# An antibody Fv against an EthD domain-containing protein

The target is an EthD domain-containing protein from Mycosphaerellales.

Target sequence: MASSSSEGAYVTVSYPRTSTLEFNTDYYVNNHLAIVDKHWRQFGLKGWTVVHFPEGDASGQHTQAILHFDNVQQFEKAMAANIPEVMEDLKNYSNELPVRWYGKVLGRSG

Starting Fv, numbered sequentially along each chain: VH: QVQLQESGPGLVKPSQTLSLTCSFSGFSISDPFTGAGWIRQPSGKGLEWLAHINDLGSISYNPSLKSRLTISKDTSKNQVSLKITSVTAADTAVYFCAHLRKIGKGKEYWGQGTLVTVSS VL: DIQMTQSTSSLSASVGDRVTITCRASQSINKVLNWYQQKPGKAVKLLIYYASRLQSGVPSRFSGSGSGTDYTLTISSLQQEDFATYFCQQNLEVPYTFGQGTKLEIK

The two are predicted to dock like this:
Amino acid sequence: MASSSSEGAYVTVSYPRTSTLEFNTDYYVNNHLAIVDKHWRQFGLKGWTVVHFPEGDASGQHTQAILHFDNVQQFEKAMAANIPEVMEDLKNYSNELPVRWYGKVLGRSG
Amino acid sequence: QVQLQESGPGLVKPSQTLSLTCSFSGFSISDPFTGAGWIRQPSGKGLEWLAHINDLGSISYNPSLKSRLTISKDTSKNQVSLKITSVTAADTAVYFCAHLRKIGKGKEYWGQGTLVTVSS
Amino acid sequence: DIQMTQSTSSLSASVGDRVTITCRASQSINKVLNWYQQKPGKAVKLLIYYASRLQSGVPSRFSGSGSGTDYTLTISSLQQEDFATYFCQQNLEVPYTFGQGTKLEIK
């Protein structure tokens, strides 16, 4: 059952677990992602998932968001717009910057 | 303090490839939420955006020029480069590079520009 | 492509004047607009991003406003160093287009 439709893109935003990280997980999920969803819907943001990793797990990550866009170009447009409500909100939940990466969606079951 | 320096050939013959390099200091082109871009200005005319590249390696080109443009970065040298193939007199301009940031103070800084003349 | 129009190509003013420069987009750009200052022989300087946010190091006499298609740059009390050419740029859609520029000259 191969799809010939356009690919989507998943953008991962991950906060490494460091000895100095101070991260407000409740604000991130309930406030920051709401701001992101509000302002980036116009650029094709379809949804998001946030996960938390237990202390000591092999990934070395604390918290990770996965953002689903229609394609990588839509994510690029969202970043280029440099919307301050999104970009400057980081100080309200994290004292450290995330790492990011993205990939084209080759398939999913849901 | 962010500093940018464009470097280019000065004179290029028609049909050849124009190569430009932007070196910057004070920040890394690998820093999260950063990017670089190229803009040009023909003599006595307005500014024309050419290309951007970000910290993830994602690239955007001006569609009217896309088939002739290549932007790239060399993170070990902290440099961004632009190539324009098959140049004509219409490509004569001052070429500027810019450093872009999405987080923190100082969102955008430009170099002083370098003149490139396309002439036989 | 989104067209950016600065209807005034040249504007004369005196030191101390309040000056406004306008920029119109061919479609709504949701405040995704920058203002730049260009002087001969100098690096182009970002003044305002996202229609109204001041770039670091830019004097507070500069301000920006607008929404939808219509945007303005205001200099509240013109100084000698402010005589330059001013450009707007939309940053919503590729290609990221500039207005034609408004040259601010000494009266």

All structures and outcomes here are computed predictions, and none has been measured experimentally.

## CDR-H3, CDR-L2 and CDR-H2

Trial 1 makes the heavy-chain replacement K107L in CDR-H3 and comes out level in the prediction with the parent sequence, meaning the best design so far. The lysine only grazes target N82 and E88, and leucine finds no lasting partner, so there seems little to lose. The parent sequence stays, as it does unless a trial comes out ahead.

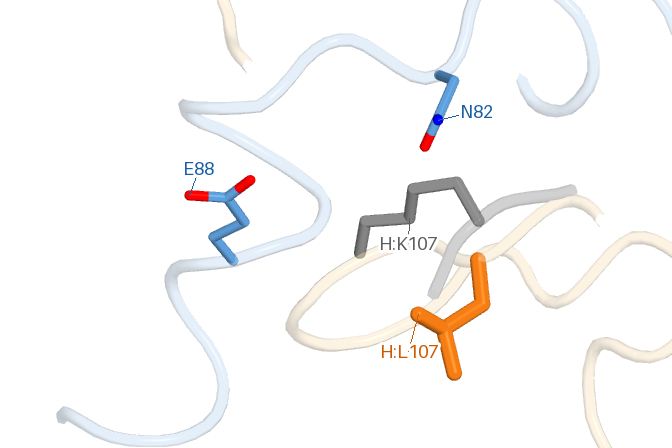
Heavy-chain K107L near target N82 and E88, with the old side chain gray, the new one orange and target residues blue. Only one of the repeated predictions is pictured each time, with dashes for its possible hydrogen bonds; only those that persist from model to model count as bonds in the text.

Trial 2, light-chain Y50G in CDR-L2, comes out behind. The tyrosine ring lies against target I83 and P84, where a loop enters a helix, whereas glycine just brushes P84. Aromatic rings stack well on proline, and uncovering this nonpolar patch is the likely cost.

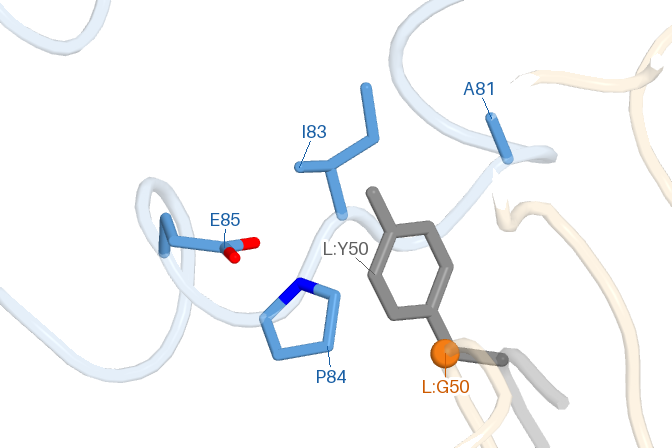
Light-chain Y50G beside target I83 and P84.

With heavy-chain L56W in CDR-H2, trial 3 falls behind in the prediction. Leucine rests on target F75 and the strand residues R100 and Y102. Tryptophan keeps these and adds target W101, so the contacts alone do not explain the result. Perhaps the larger ring fits less comfortably.

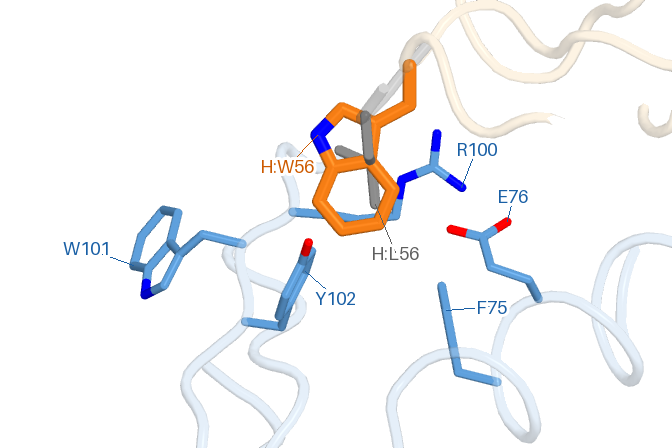
Heavy-chain L56W with target F75, R100, W101 and Y102.

Trial 4 introduces heavy-chain I59H, also in CDR-H2, and finishes about even with the parent sequence. Neither side chain holds a steady contact with the target. Neighbouring heavy-chain S58 loses its hydrogen bond to target E76, apparently at little cost.

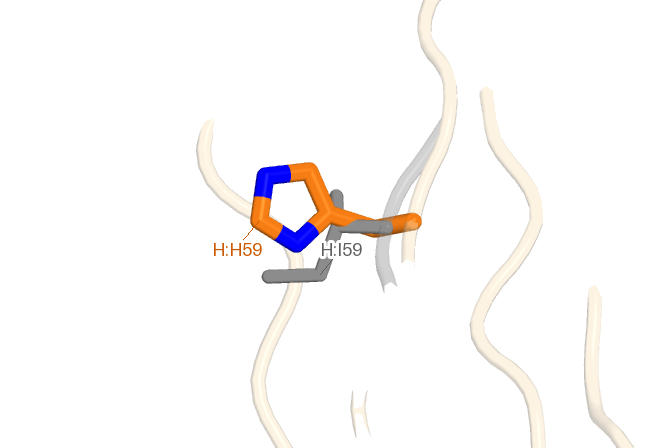
Heavy-chain I59H, with no target residue near enough to draw.

In trial 5, light-chain Y50L comes out far behind. The Fv can no longer be placed reliably on the target, so there are no new contacts to read. My inference is that hydrophobicity alone is not enough over target I83 and P84, and that the flat ring matters.

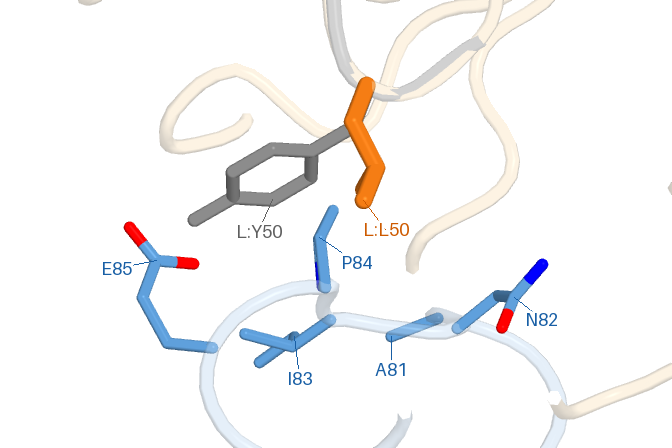
Light-chain Y50L, overlaid on the parent sequence's pose, near target I83 and P84.

## Loops facing the target's helices

Trial 6 pairs heavy-chain F33Y in CDR-H1 with heavy-chain S58Y in CDR-H2 and comes out ahead, so both enter the parent sequence. Y33 sits against target M79, M87, P98 and R100, just as phenylalanine does. Y58 trades serine's hydrogen bonds to target E76 and Y102 for packing along the helix at V72, Q73 and E76, while light-chain Y96 leaves target A80. Broader coverage of that helix is a plausible benefit, but this trial cannot separate the replacements.

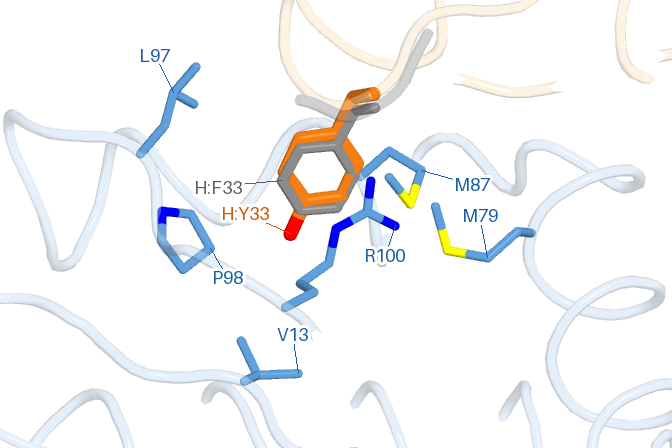
Heavy-chain F33Y among target M79, M87, P98 and R100.

Heavy-chain R101L in CDR-H3 and light-chain E93L in CDR-L3 together put trial 7 far behind. Heavy-chain 101 gives up a marginal contact with target N82, and light-chain L93 leans on target K77 without offering it a countercharge. Elsewhere, heavy-chain P32 and Y33 lose target L97 and M87 respectively, although other contacts form. Removing either charge may unsettle the fit, and I cannot say which matters more.

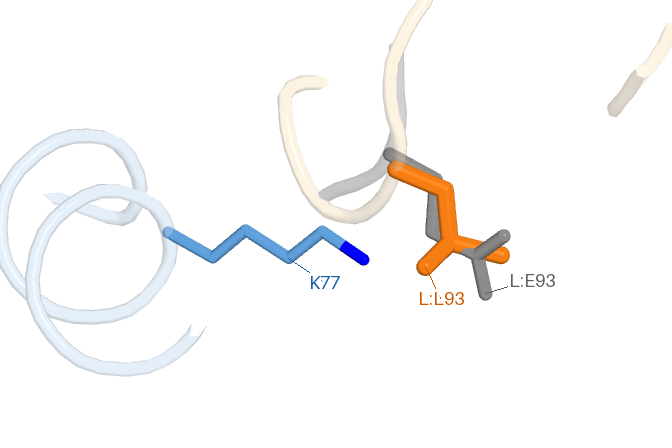
Light-chain E93L next to target K77.

Trial 8, light-chain R53S in CDR-L2, moves ahead in the prediction and is carried forward. Arginine covers target P84 and forms a salt bridge with E88, while serine scarcely reaches P84. Light-chain Y49 also loses its hydrogen bond to target E88, but heavy-chain K107 now pairs with that glutamate. Removing the long arginine may let CDR-H3 engage this helix more favorably.

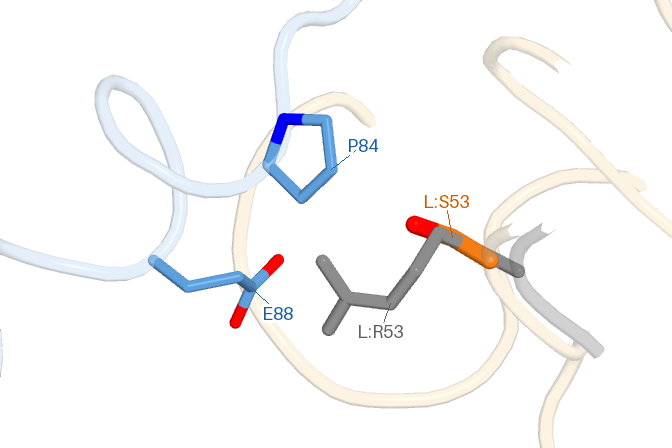
Light-chain R53S with target P84 and E88.

Trial 9 reverts heavy-chain 33 with Y33F, and the prediction is essentially unchanged. Phenylalanine retains target M79, M87, P98 and R100 and also meets L97. The hydroxyl therefore looks dispensable, which points to heavy-chain S58Y as the useful part of trial 6. The parent sequence keeps Y33.

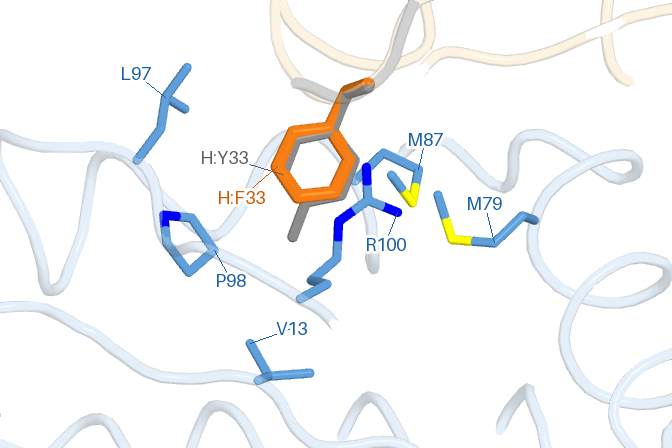
Heavy-chain Y33F among target M79, M87, L97, P98 and R100.

## Around target P84, M87 and L97

Trial 10 combines heavy-chain I103P in CDR-H3 with light-chain S53R and lands far behind. Isoleucine spans target M87 and L97, but proline holds only M87. The restored arginine forms salt bridges with target E85 and E88, while heavy-chain K107 loses its own to E88. Trial 8 suggests the arginine costs something, and proline probably adds to that by giving up nonpolar contact and constraining the loop.

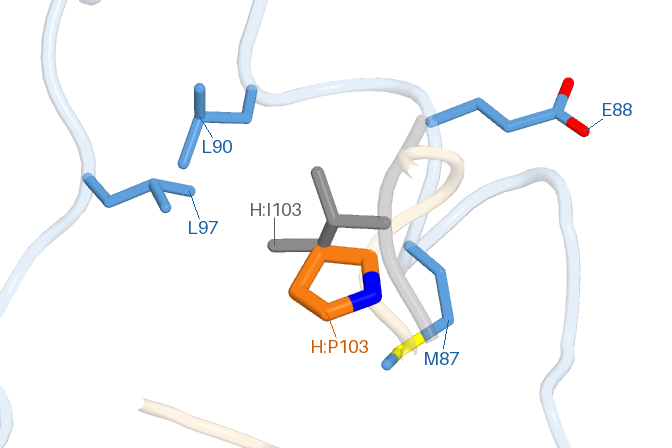
Heavy-chain I103P near target M87, L90 and L97.

Heavy-chain P32Q in CDR-H1 accompanies light-chain Y50L in trial 11, which comes out far behind. In the parent sequence, the proline rests on target L97 and the tyrosine on target I83 and P84, but the variant has no trustworthy docked arrangement. Y50L does the same alone, so we learn little about P32Q.

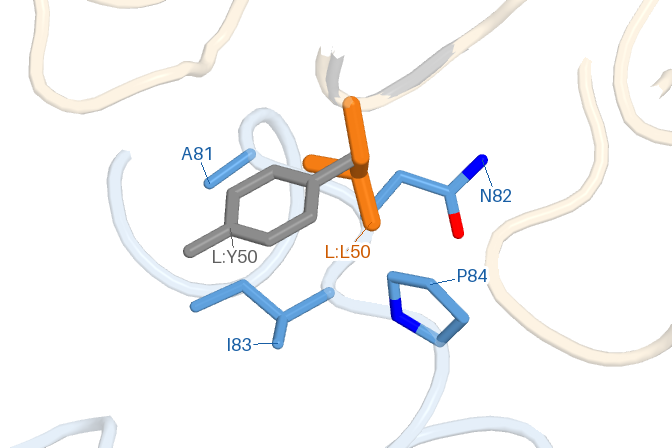
Light-chain Y50L, superposed on the parent sequence's pose, beside target I83 and P84.

Trial 12 makes heavy-chain Y33Q and drops far behind in the prediction. Glutamine still reaches target P98 and R100 but lets go of M79 and M87, and heavy-chain P32 comes away from target L97. Methionines pack well against aromatic faces, which a flexible polar amide presumably cannot imitate.

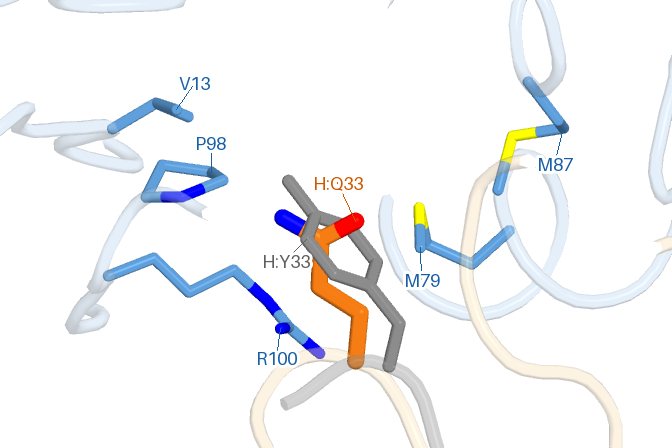
Heavy-chain Y33Q with target M79, M87, P98 and R100.

For trial 13, heavy-chain Y33K is joined by heavy-chain G104A in CDR-H3, and the pair finishes far behind. No dependable pose emerges. Lysine would put a charge near the target's methionines and R100, while alanine could restrict the loop where glycine skims target E88. Given trial 12, losing the ring may be enough, but the alanine's share is unknown.

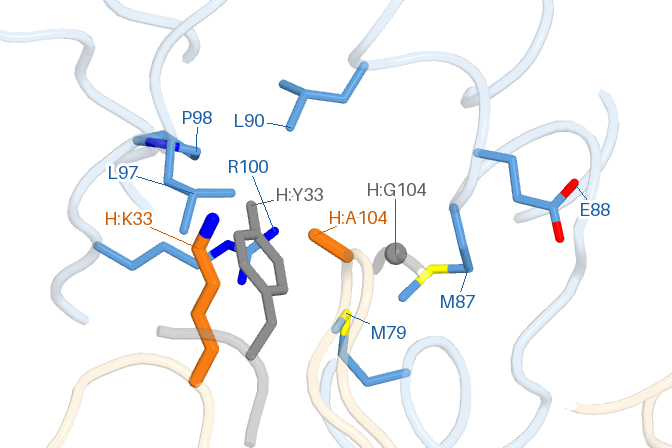
Heavy-chain Y33K and G104A with target M79, M87, E88 and R100.

## The CDR-H2 and CDR-H3 surfaces

Trial 14, the heavy-chain reversion Y58S, comes out behind. Serine regains its hydrogen bond to target E76 but cannot cover V72 as tyrosine does. Together with trial 9, this credits the gain in trial 6 to Y58, probably because a ring lying along the helix is worth more than an exposed hydrogen bond.

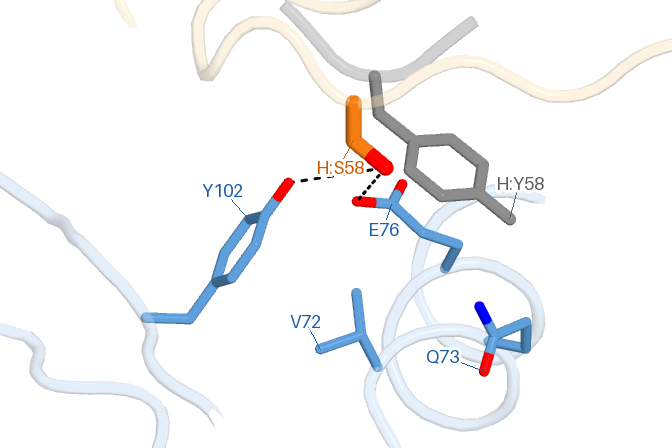
Heavy-chain Y58S beside target V72, Q73, E76 and Y102.

The heavy-chain replacements L56W and R101F leave trial 15 behind the parent sequence. Tryptophan again adds target W101 to R100 and Y102, and phenylalanine lacks even arginine's faint contact with target N82. The salt bridge from light-chain E93 to target K77 also goes. Since L56W trails on its own, the effect of R101F is unresolved.

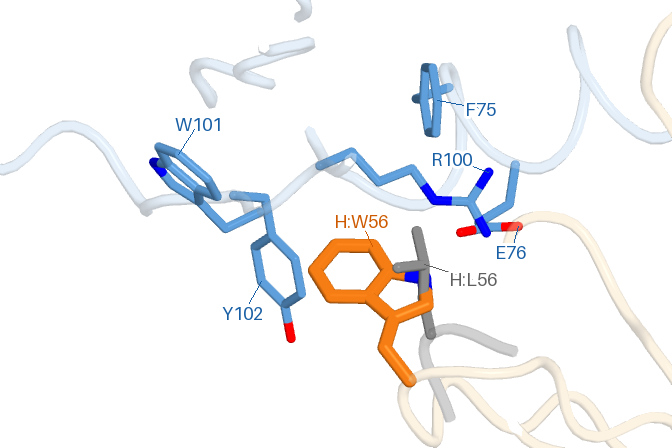
Heavy-chain L56W near target R100, W101 and Y102.

Trial 16 places heavy-chain G106Y in CDR-H3, comes out ahead and becomes the parent sequence. Glycine has no steady partner, whereas tyrosine settles against the target loop at N82. The neighbouring contacts shift too: heavy-chain I103 moves from target M87 to L90, heavy-chain G104 makes a backbone-to-backbone hydrogen bond with target M87, and heavy-chain K105 meets target E88. The new arrangement seems to outweigh the loss of heavy-chain K102's contact with N82 and of the K107 salt bridge.

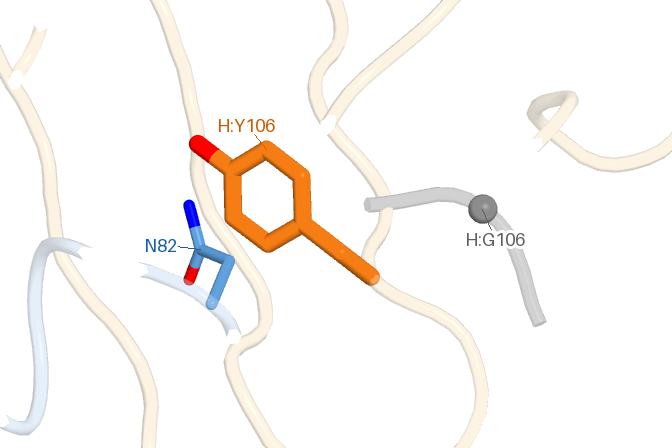
Heavy-chain G106Y at target N82, with the earlier Fv overlaid on the new pose.

With heavy-chain D55I in CDR-H2, trial 17 comes out far behind in the prediction. Aspartate forms a salt bridge with target R100, while isoleucine merely grazes target M79. Heavy-chain P32 also loses target L97, and heavy-chain Y33 loses target M79 and M87. The charge pair thus appears to help seat the adjacent CDR-H1.

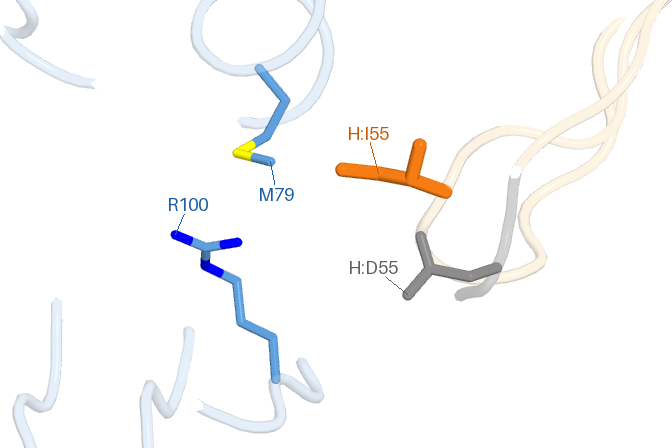
Heavy-chain D55I with target M79 and R100.

## The whole interface

The best design is that of trial 16, carrying heavy-chain F33Y, S58Y and G106Y with light-chain R53S. It comes out far ahead of the starting Fv, and its interface is confidently predicted.

Final sequence: VH: QVQLQESGPGLVKPSQTLSLTCSFSGFSISDPYTGAGWIRQPSGKGLEWLAHINDLGYISYNPSLKSRLTISKDTSKNQVSLKITSVTAADTAVYFCAHLRKIGKYKEYWGQGTLVTVSS VL: DIQMTQSTSSLSASVGDRVTITCRASQSINKVLNWYQQKPGKAVKLLIYYASSLQSGVPSRFSGSGSGTDYTLTISSLQQEDFATYFCQQNLEVPYTFGQGTKLEIK

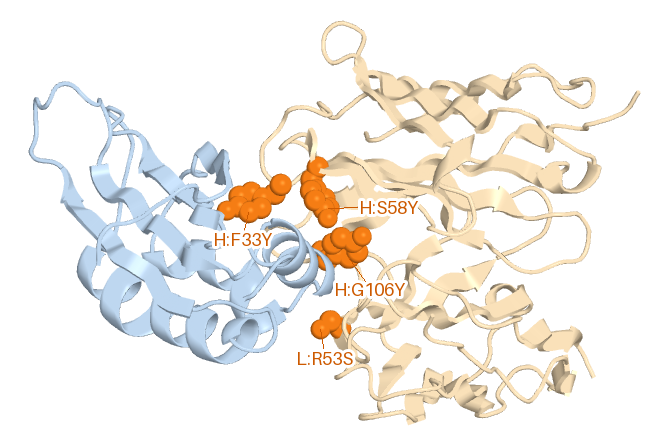
The final complex, with the target pale blue, the Fv pale orange and side chains that differ from the start as orange spheres.

Against this target, the predictions favor aromatic rings at specific sites: tyrosine or phenylalanine at heavy-chain 33 against target M79, M87 and P98, and tyrosine at light-chain 50 over target I83 and P84. They also favor tyrosines at heavy-chain 58, along the target's V72 helix, and heavy-chain 106, on target N82.

Around these rings, they prefer aspartate at heavy-chain 55 opposite target R100, leucine over tryptophan at heavy-chain 56, and serine over arginine at light-chain 53. Keeping heavy-chain I103, heavy-chain R101 and light-chain E93 looks prudent, although that evidence comes only from paired replacements.

The changes to avoid, on these predictions, are removing the rings and making heavy-chain 55 nonpolar. Extra contacts are no guarantee of progress: both the added bulk at heavy-chain 56 and the salt-bridging arginine at light-chain 53 come out behind smaller side chains.